# Tuning a minibinder against a bacterial DM2 domain-containing protein

The target is a bacterial DM2 domain-containing protein.

Target sequence: MPTKSDTKPKAAAKPKAAPKAKDGTKVDGLHRPLQPSPELAAVVGDTPLSRSDVVSKLWEHIKANDLQNPADKREILADEKLEKVFGKPKVTMFEMNKLISPHLK

Starting minibinder: SRRIRRRYLRLILRILRRIFRRAGFPREDRREFIEYAKAFAESTEGEEDFRELLRELRRLSEESIRKGLSYDQVKELLARIFAEAFARARRQ

Predicted complex (target, then binder):
């Protein structure tokens, strides 16, 4: 925290050069529509979607099919479709988010 | 009901940001839990399910301060709160 200050308020040095200061060259990948792989498309659809929309659609699927482990609800018990995405039958909600990244191009 | 959902999401995000700041969450983790909040709001219809999530988040925020919970403890409890919220909420 930069304030050491200067200002507590002032946070800073926050200079963190904003990643985008130069804008530009690439769009923020979190918001750019990306094409799901065939495996992921079986769950979320085959049209381009932002990562945020994919995560929302995954949770709709998980809730609709009761895929949370009743003994530890942070854990997703993959159905046939999701196992093809995750490559394993059981993942945490944190692992799920990492495992879908290669499925979005 | 879309306006109600949006109002609740705003309240949820406000509490989350307070939790993140007090526990020192790194930016990637903040983004991840914001995604969970958005997914919950998009997949949840019942107003009571939103109120329950808010109640649990407020309880965590207060307990984090009172007990001096570490970042790892807060992250674990926050994940449990969202996982339980998803399990209880039904899409209508």
């Amino acid at each position: 925290m930069p304030t050491k200050s200067d200002t507590k308020p002032k946070a800073a040095a926050k200079p963190k050069a904003a990643p985008k200061a130069k804008d530009g060259t690439k769009v923020d990948g979190l918001h750019r529509p990306l094409q799901p792989s065939p495996e992921l498309a079986a769950v979320v659809g085959d049209t381009p979607l932002s990562r945020s929309d994919v995560v929302s659609k995954l949770w709709e699927h998980i809730k609709a099919n009761d895929l949370q482990n009743p003994a530890d609800k942070r854990e997703i018990l993959a159905d046939e479709k999701l196992e093809k995405v995750f490559g394993k039958p059981k993942v945490t909600m944190f692992e799920m988010n990492k495992l879908i990244s290669p499925h979005l191009k | 009901s879309r306006r109600i959902r949006r109002r609740y999401l705003r309240l949820i995000l406000r509490i989350l940001r307070r939790i993140f700041r007090r526990a020192g969450f790194p930016r990637e983790d903040r983004r991840e839990f914001i995604e969970y909040a958005k997914a919950f709001a998009e997949s949840t219809e019942g107003e009571e399910d939103f109120r329950e999530l808010l109640r649990e988040l407020r309880r965590l925020s207060e307990e984090s301060i009172r007990k001096g919970l570490s970042y790892d403890q807060v992250k674990e409890l926050l994940a449990r709160i969202f996982a339980e919220a998803f399990a209880r909420a039904r899409r209508q």

All structures and binding effects here are computed predictions, so experiments might show something different.

## 1. p.Ile4Met and p.Arg80Gln

Binder Ile4, in helix 1, has no steady partner, while Arg80, in helix 4, rests against the target's similarly charged Arg74. How do p.Ile4Met and p.Arg80Gln affect recognition?

Predicted recognition suffers, so the starting design remains the reference, the best design so far. Gln80 hydrogen-bonds to target Arg74 and Met4 makes no lasting contact, neither of which explains the decline.

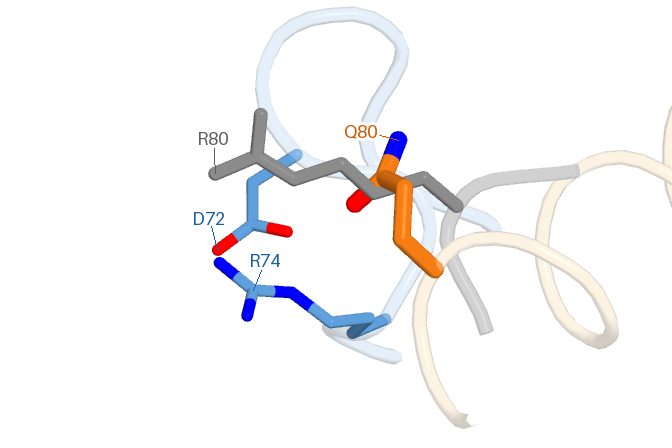
Mutation p.Arg80Gln near target Asp72 and Arg74, with the old side chain gray, the new one orange and target residues blue. These views use one predicted model apiece and draw its polar contacts as dashes; the text counts only contacts that most of the models share.

## 2. p.Ala87Gln and p.Ala89Trp

In binder helix 4, Ala87 touches target Lys73 and hydrogen-bonds through its backbone to target Gln68. The binder's loop residue Ala89 grazes target Lys63. Is there any benefit from p.Ala87Gln with p.Ala89Trp?

None: the pair is a large predicted liability and is dropped. The candidate cannot be placed on the target with confidence. Added bulk may be responsible, but neither mutation can be singled out.

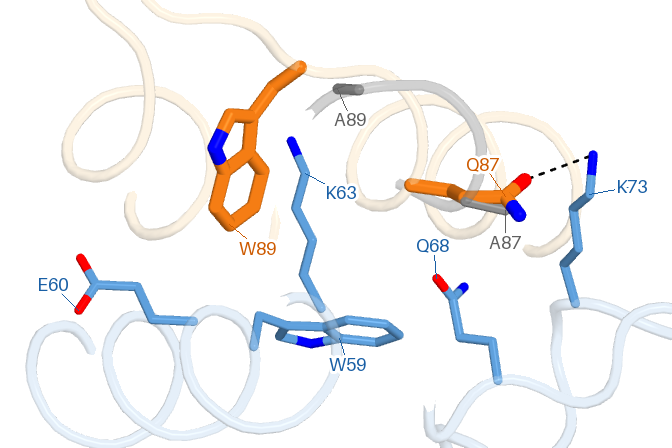
Mutations p.Ala87Gln and p.Ala89Trp with target Trp59, Glu60, Lys63, Gln68 and Lys73.

## 3. p.Glu35Leu and p.Ala87Ser

Glu35, in binder helix 2, forms a salt bridge with target Arg51, and binder Ala87 meets target Gln68 and Lys73. Do p.Glu35Leu and p.Ala87Ser reduce binding?

No, they increase predicted binding, and both enter the reference. Leu35 nestles among target Leu30, Arg51, Ser52 and Val55, while Ser87 hydrogen-bonds to target Lys73. Elsewhere, binder Ser43 loses its hydrogen bonds to target Lys63. Leucine may suit its partly nonpolar patch better than a charge does, although either mutation could be behind the gain.

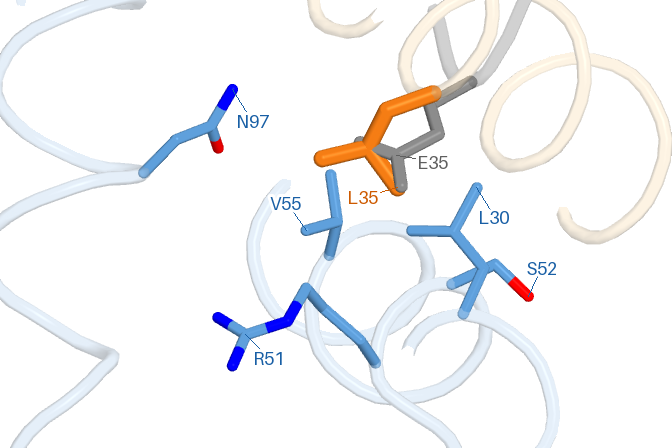
Mutation p.Glu35Leu with target Leu30, Arg51, Ser52 and Val55.

## 4. p.Glu32Met

Binder Glu32, in helix 2, lies against target Phe94 and hydrogen-bonds to target Asn97. Would swapping the reference for the p.Glu32Met candidate improve the design?

Yes, the predicted improvement is large, and this becomes the reference. Met32 leans on both target residues, while binder Tyr36 gives up contact with Phe94 and its hydrogen bond to Asn97. A flexible, nonpolar side chain probably suits the aromatic ring better than a carboxylate, which is costly to pull out of water.

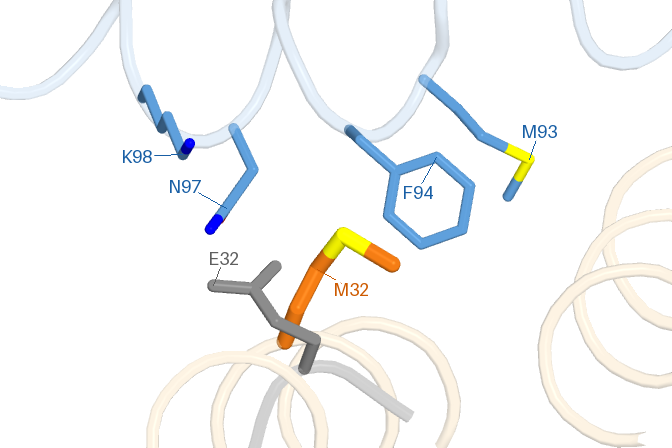
Mutation p.Glu32Met beside target Met93, Phe94, Asn97 and Lys98.

## 5. p.Glu42Arg

Glu42, in binder helix 2, hydrogen-bonds to target Ser52 and the backbone of target Asp53, close to that aspartate's negative charge. True or false: p.Glu42Arg makes a weaker binder?

False; predicted binding barely shifts, and the reference stays. Arg42 forms a salt bridge with target Asp53, but the old hydrogen bonds go, as do those from the backbones of binder Ser87 and Arg88 to target Lys63. Gains and losses may cancel.

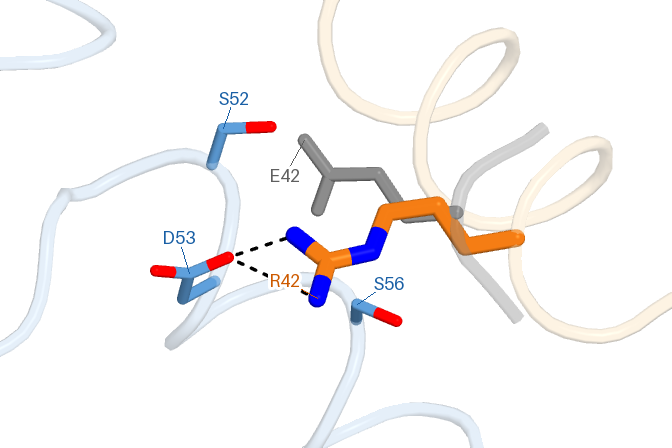
Mutation p.Glu42Arg with target Ser52, Asp53 and Ser56.

## 6. p.Arg31Glu and p.Glu84Asp

Arg31, in binder helix 2, touches target Asp23, and Glu84, in helix 4, has a salt bridge to target Lys73. What do p.Arg31Glu and p.Glu84Asp do to recognition?

Modelled recognition looks essentially the same, and neither is kept. Glu31 has no steady partner, and the shorter Asp84 hardly reaches target Lys73. Both original contacts appear dispensable.

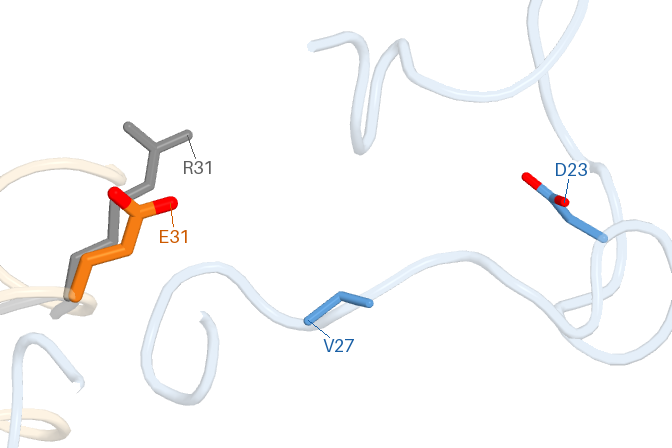
Mutation p.Arg31Glu near target Asp23 and Val27.

## 7. p.Tyr36Met and p.Glu42Asn

Tyr36, in binder helix 2, sits against target Val55 and Met93 and hydrogen-bonds to the latter's backbone. Binder Glu42 engages target Ser52 and Asp53. Does binding gain anything from p.Tyr36Met with p.Glu42Asn?

Nothing: the predicted penalty is large, and the reference stands. Met36 touches target Met93 and Phe94 but lacks the backbone bond and the Val55 contact. Asn42 still hydrogen-bonds to target Ser52 and Asp53. Since position 42 tolerates arginine, losing tyrosine is the likelier cause, though it is not tested alone.

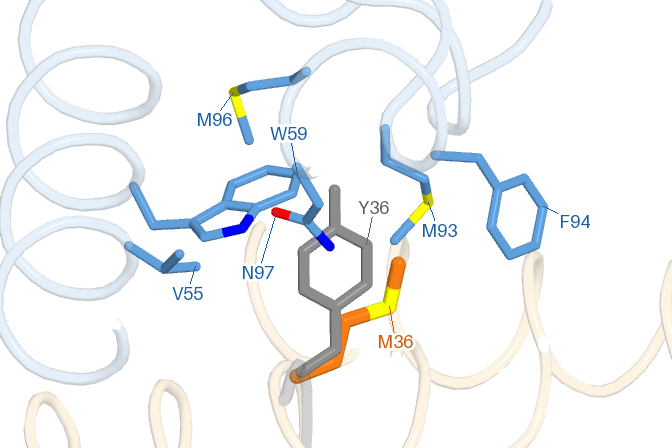
Mutation p.Tyr36Met among target Val55, Trp59, Met93 and Phe94.

## 8. p.Arg17Lys

Binder Arg17, in helix 1, makes no lasting contact with the target. Does p.Arg17Lys reduce binding?

No, predicted binding holds, and the reference is unchanged. Lys17 also lacks a steady partner, so keeping the positive charge here probably changes little for the target.

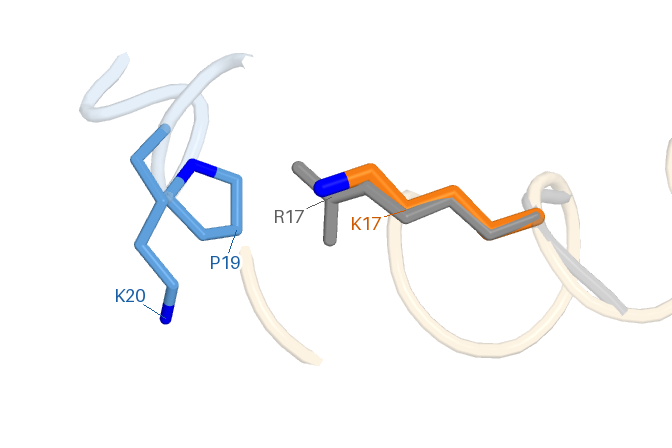
Mutation p.Arg17Lys with target Pro19 and Lys20, the old binder overlaid on the new pose.

## 9. p.Arg91Met

Arg91, in the binder's terminal loop, only brushes target Glu60 and Lys63. Would the p.Arg91Met candidate improve on the reference?

No, it is predicted to be a lateral move and is set aside. Met91 settles against target Trp59, Glu60 and Lys63, while binder Arg88 loses its backbone bond to Lys63. Extra packing from a possibly mobile tail may be worth little.

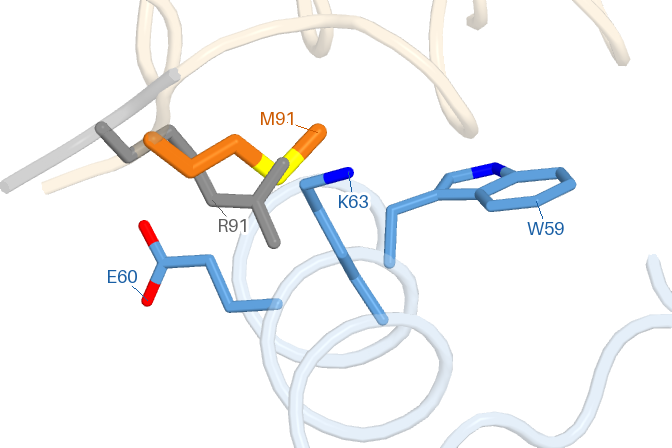
Mutation p.Arg91Met with target Trp59, Glu60 and Lys63, the old binder overlaid on the new pose.

## 10. p.Glu84Asp

Binder Glu84 pairs its charge with target Lys73. True or false: p.Glu84Asp alone weakens binding?

False; computed binding hardly moves, and Glu84 stays. Aspartate, one carbon shorter, only skims the lysine. As in candidate 6, the salt bridge seems to contribute little, perhaps because water competes for both charges.

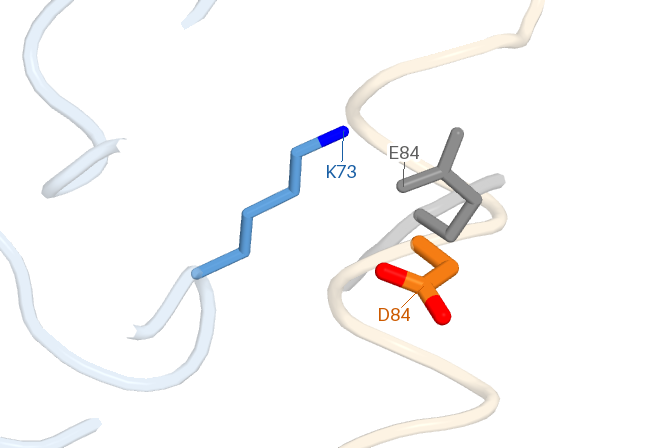
Mutation p.Glu84Asp beside target Lys73.

## 11. p.Ala79Asp

Ala79, in binder helix 4, tucks against target Arg74 and Phe94. How does p.Ala79Asp affect recognition?

Predicted recognition suffers badly, and the mutation is discarded. Asp79 touches target Arg74 without forming a salt bridge, and both this position and binder Phe33 lose target Phe94. A charge beside that ring probably disrupts the nonpolar packing.

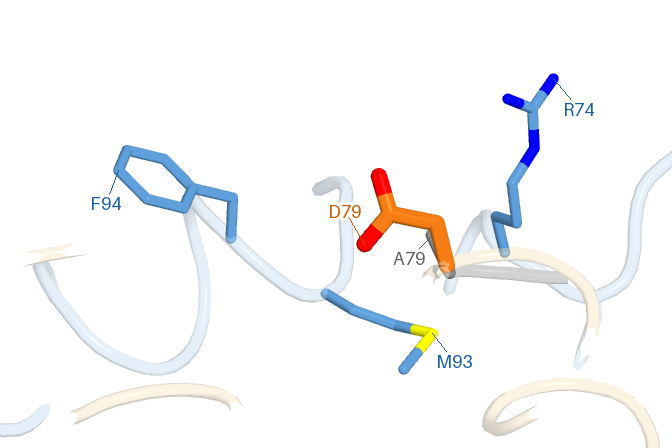
Mutation p.Ala79Asp with target Arg74, Met93 and Phe94.

## 12. p.Ser43Glu

Binder Ser43, in helix 2, rests on target Glu60. Is there any binding benefit from p.Ser43Glu?

No benefit and no harm are predicted, so serine stays. Glu43 makes only glancing contact with target Ser56, Glu60 and Lys63, and binder Glu42 lets go of target Ser52. This polar stretch seems forgiving.

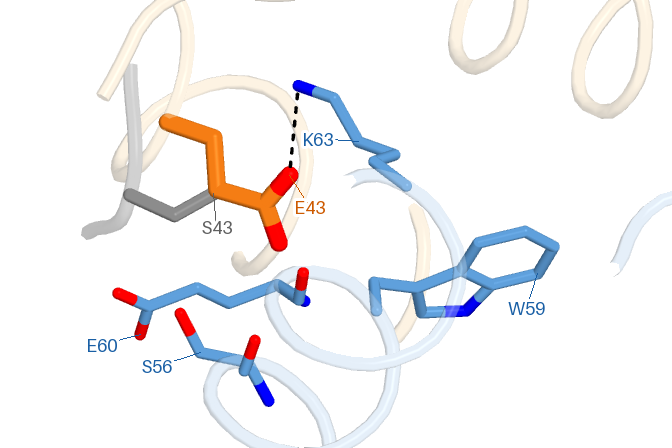
Mutation p.Ser43Glu near target Ser56, Trp59, Glu60 and Lys63.

## 13. p.Glu42Tyr and p.Ala79Leu

Binder Glu42 bonds to target Ser52 and Asp53, while binder Ala79 fits against target Arg74 and Phe94. Do p.Glu42Tyr and p.Ala79Leu reduce binding?

Yes, predicted binding falls sharply, and both are rejected. Tyr42 merely grazes target Ser56. Leu79 meets target Arg74 and Met93 but not Phe94, which binder Phe33 also loses. The echo of candidate 11 suggests that position 79 needs to be small, though Tyr42 may share the blame.

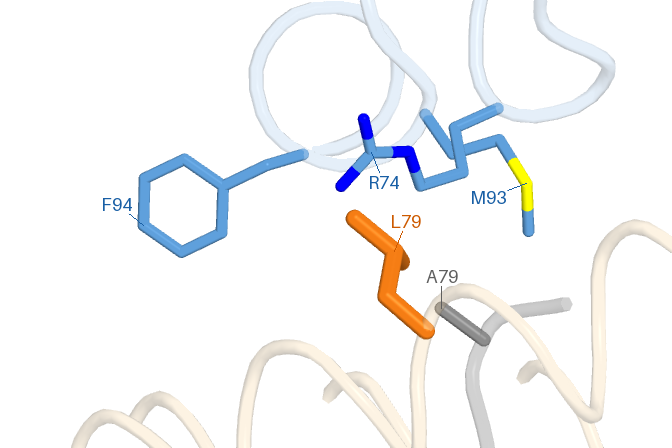
Mutation p.Ala79Leu with target Arg74, Met93 and Phe94.

## 14. p.Ala39Arg

Ala39, in binder helix 2, lies against target Val55 and Ser56. Would replacing the reference with the p.Ala39Arg candidate help?

No, it is a large predicted setback, and alanine stays. No reliable binding arrangement emerges, so there are no new contacts to interpret. Plausibly, a long, charged side chain cannot fit where the binder and target helices meet.

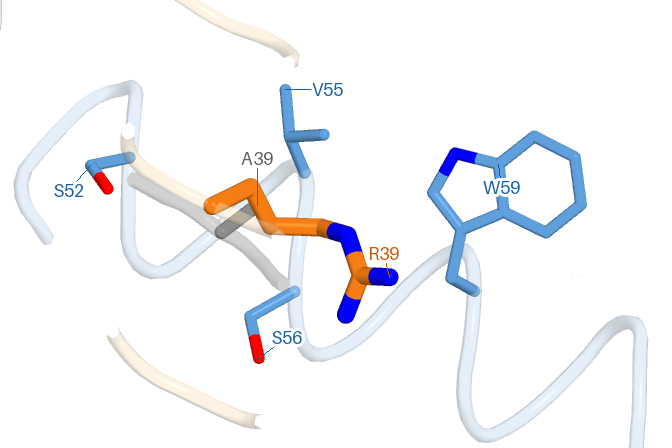
Mutation p.Ala39Arg with target Ser52, Val55, Ser56 and Trp59.

## 15. p.Arg31Glu and p.Glu42Arg

Binder Arg31 touches target Asp23, and binder Glu42 contacts target Ser52 and Asp53. True or false: reversing both charges with p.Arg31Glu and p.Glu42Arg weakens binding?

False; expected binding is about the same, and the reference holds. Glu31 finds no stable partner, while Arg42 again forms a salt bridge with target Asp53. As in candidate 5, that bridge may only compensate for lost contacts.

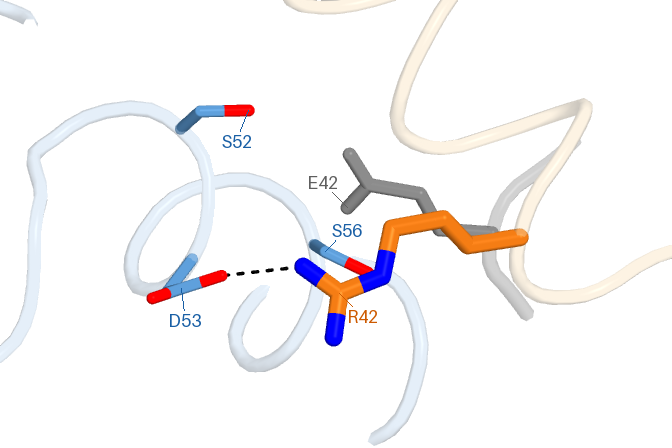
Mutation p.Glu42Arg beside target Ser52, Asp53 and Ser56.

## 16. p.Arg80Gln and p.Glu84Asp

Binder Arg80 sits by the positive charge of target Arg74, and binder Glu84 bridges to target Lys73. What is the effect of p.Arg80Gln with p.Glu84Asp on recognition?

Predicted recognition is essentially unchanged, and neither is adopted. Gln80 hydrogen-bonds to target Arg74, while Asp84 scarcely meets target Lys73. Relieving the repulsion between arginines apparently buys little.

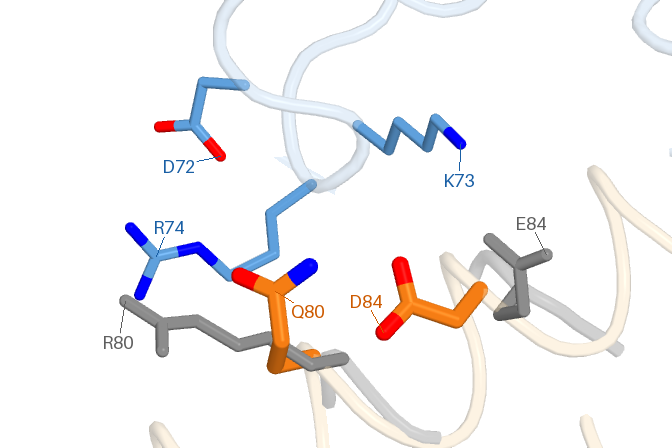
Mutations p.Arg80Gln and p.Glu84Asp with target Asp72, Lys73 and Arg74.

## 17. p.Arg80Gln

Binder Arg80 still lies against target Arg74. Is there any benefit from p.Arg80Gln alone?

The prediction shows neither benefit nor harm, so arginine stays. Gln80 keeps the contact without the like charge. This hints that p.Ile4Met contributes to candidate 1's decline, although that comparison uses a different reference.

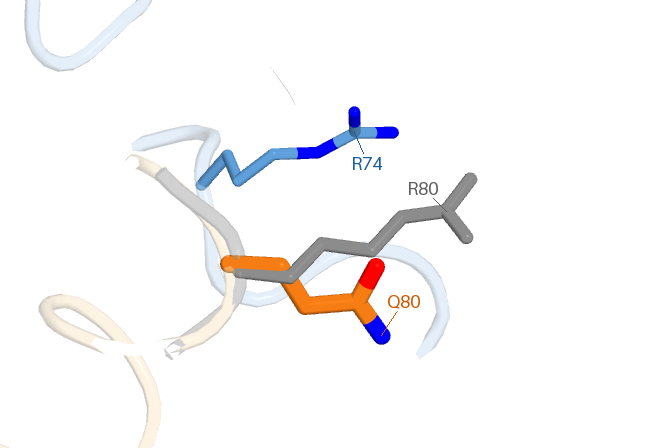
Mutation p.Arg80Gln beside target Arg74.

## The resulting design

The best design overall is candidate 4, which carries p.Glu32Met, p.Glu35Leu and p.Ala87Ser. It is predicted to bind far better than the start, with a confidently modelled interface.

Final sequence: SRRIRRRYLRLILRILRRIFRRAGFPREDRRMFILYAKAFAESTEGEEDFRELLRELRRLSEESIRKGLSYDQVKELLARIFAEAFSRARRQ

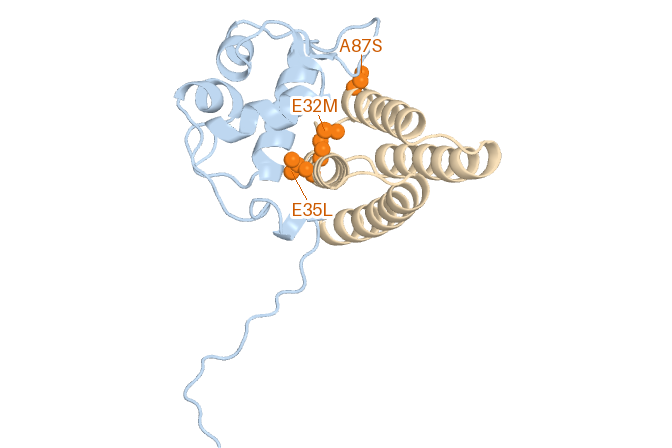
The final complex, with the target pale blue, the binder pale orange and side chains that differ from the start as orange spheres.

## What this target wants from a binder

The predictions favor nonpolar packing from binder helices 2 and 4. The clearest gain is methionine at position 32, against target Phe94 and Asn97. Leucine at 35, by target Leu30 and Val55, and serine at 87, bonded to target Lys73, are favored as a pair. Tyrosine at 36 seems worth keeping for its packing and its hydrogen bond to the backbone of target Met93.

They also favor small alanines at binder positions 39, facing target Val55 and Ser56, and 79, facing target Arg74 and Phe94. Avoid arginine at 39 and aspartate at 79. Be wary of leucine at 79 and of added bulk at 87 and 89, which fare poorly in paired mutations.

Adjusting charges at binder positions 31, 42, 43, 80 and 91, or shortening Glu84, brings no predicted gain. A close fit around target Phe94, Met93 and Val55 appears to matter more than extra salt bridges.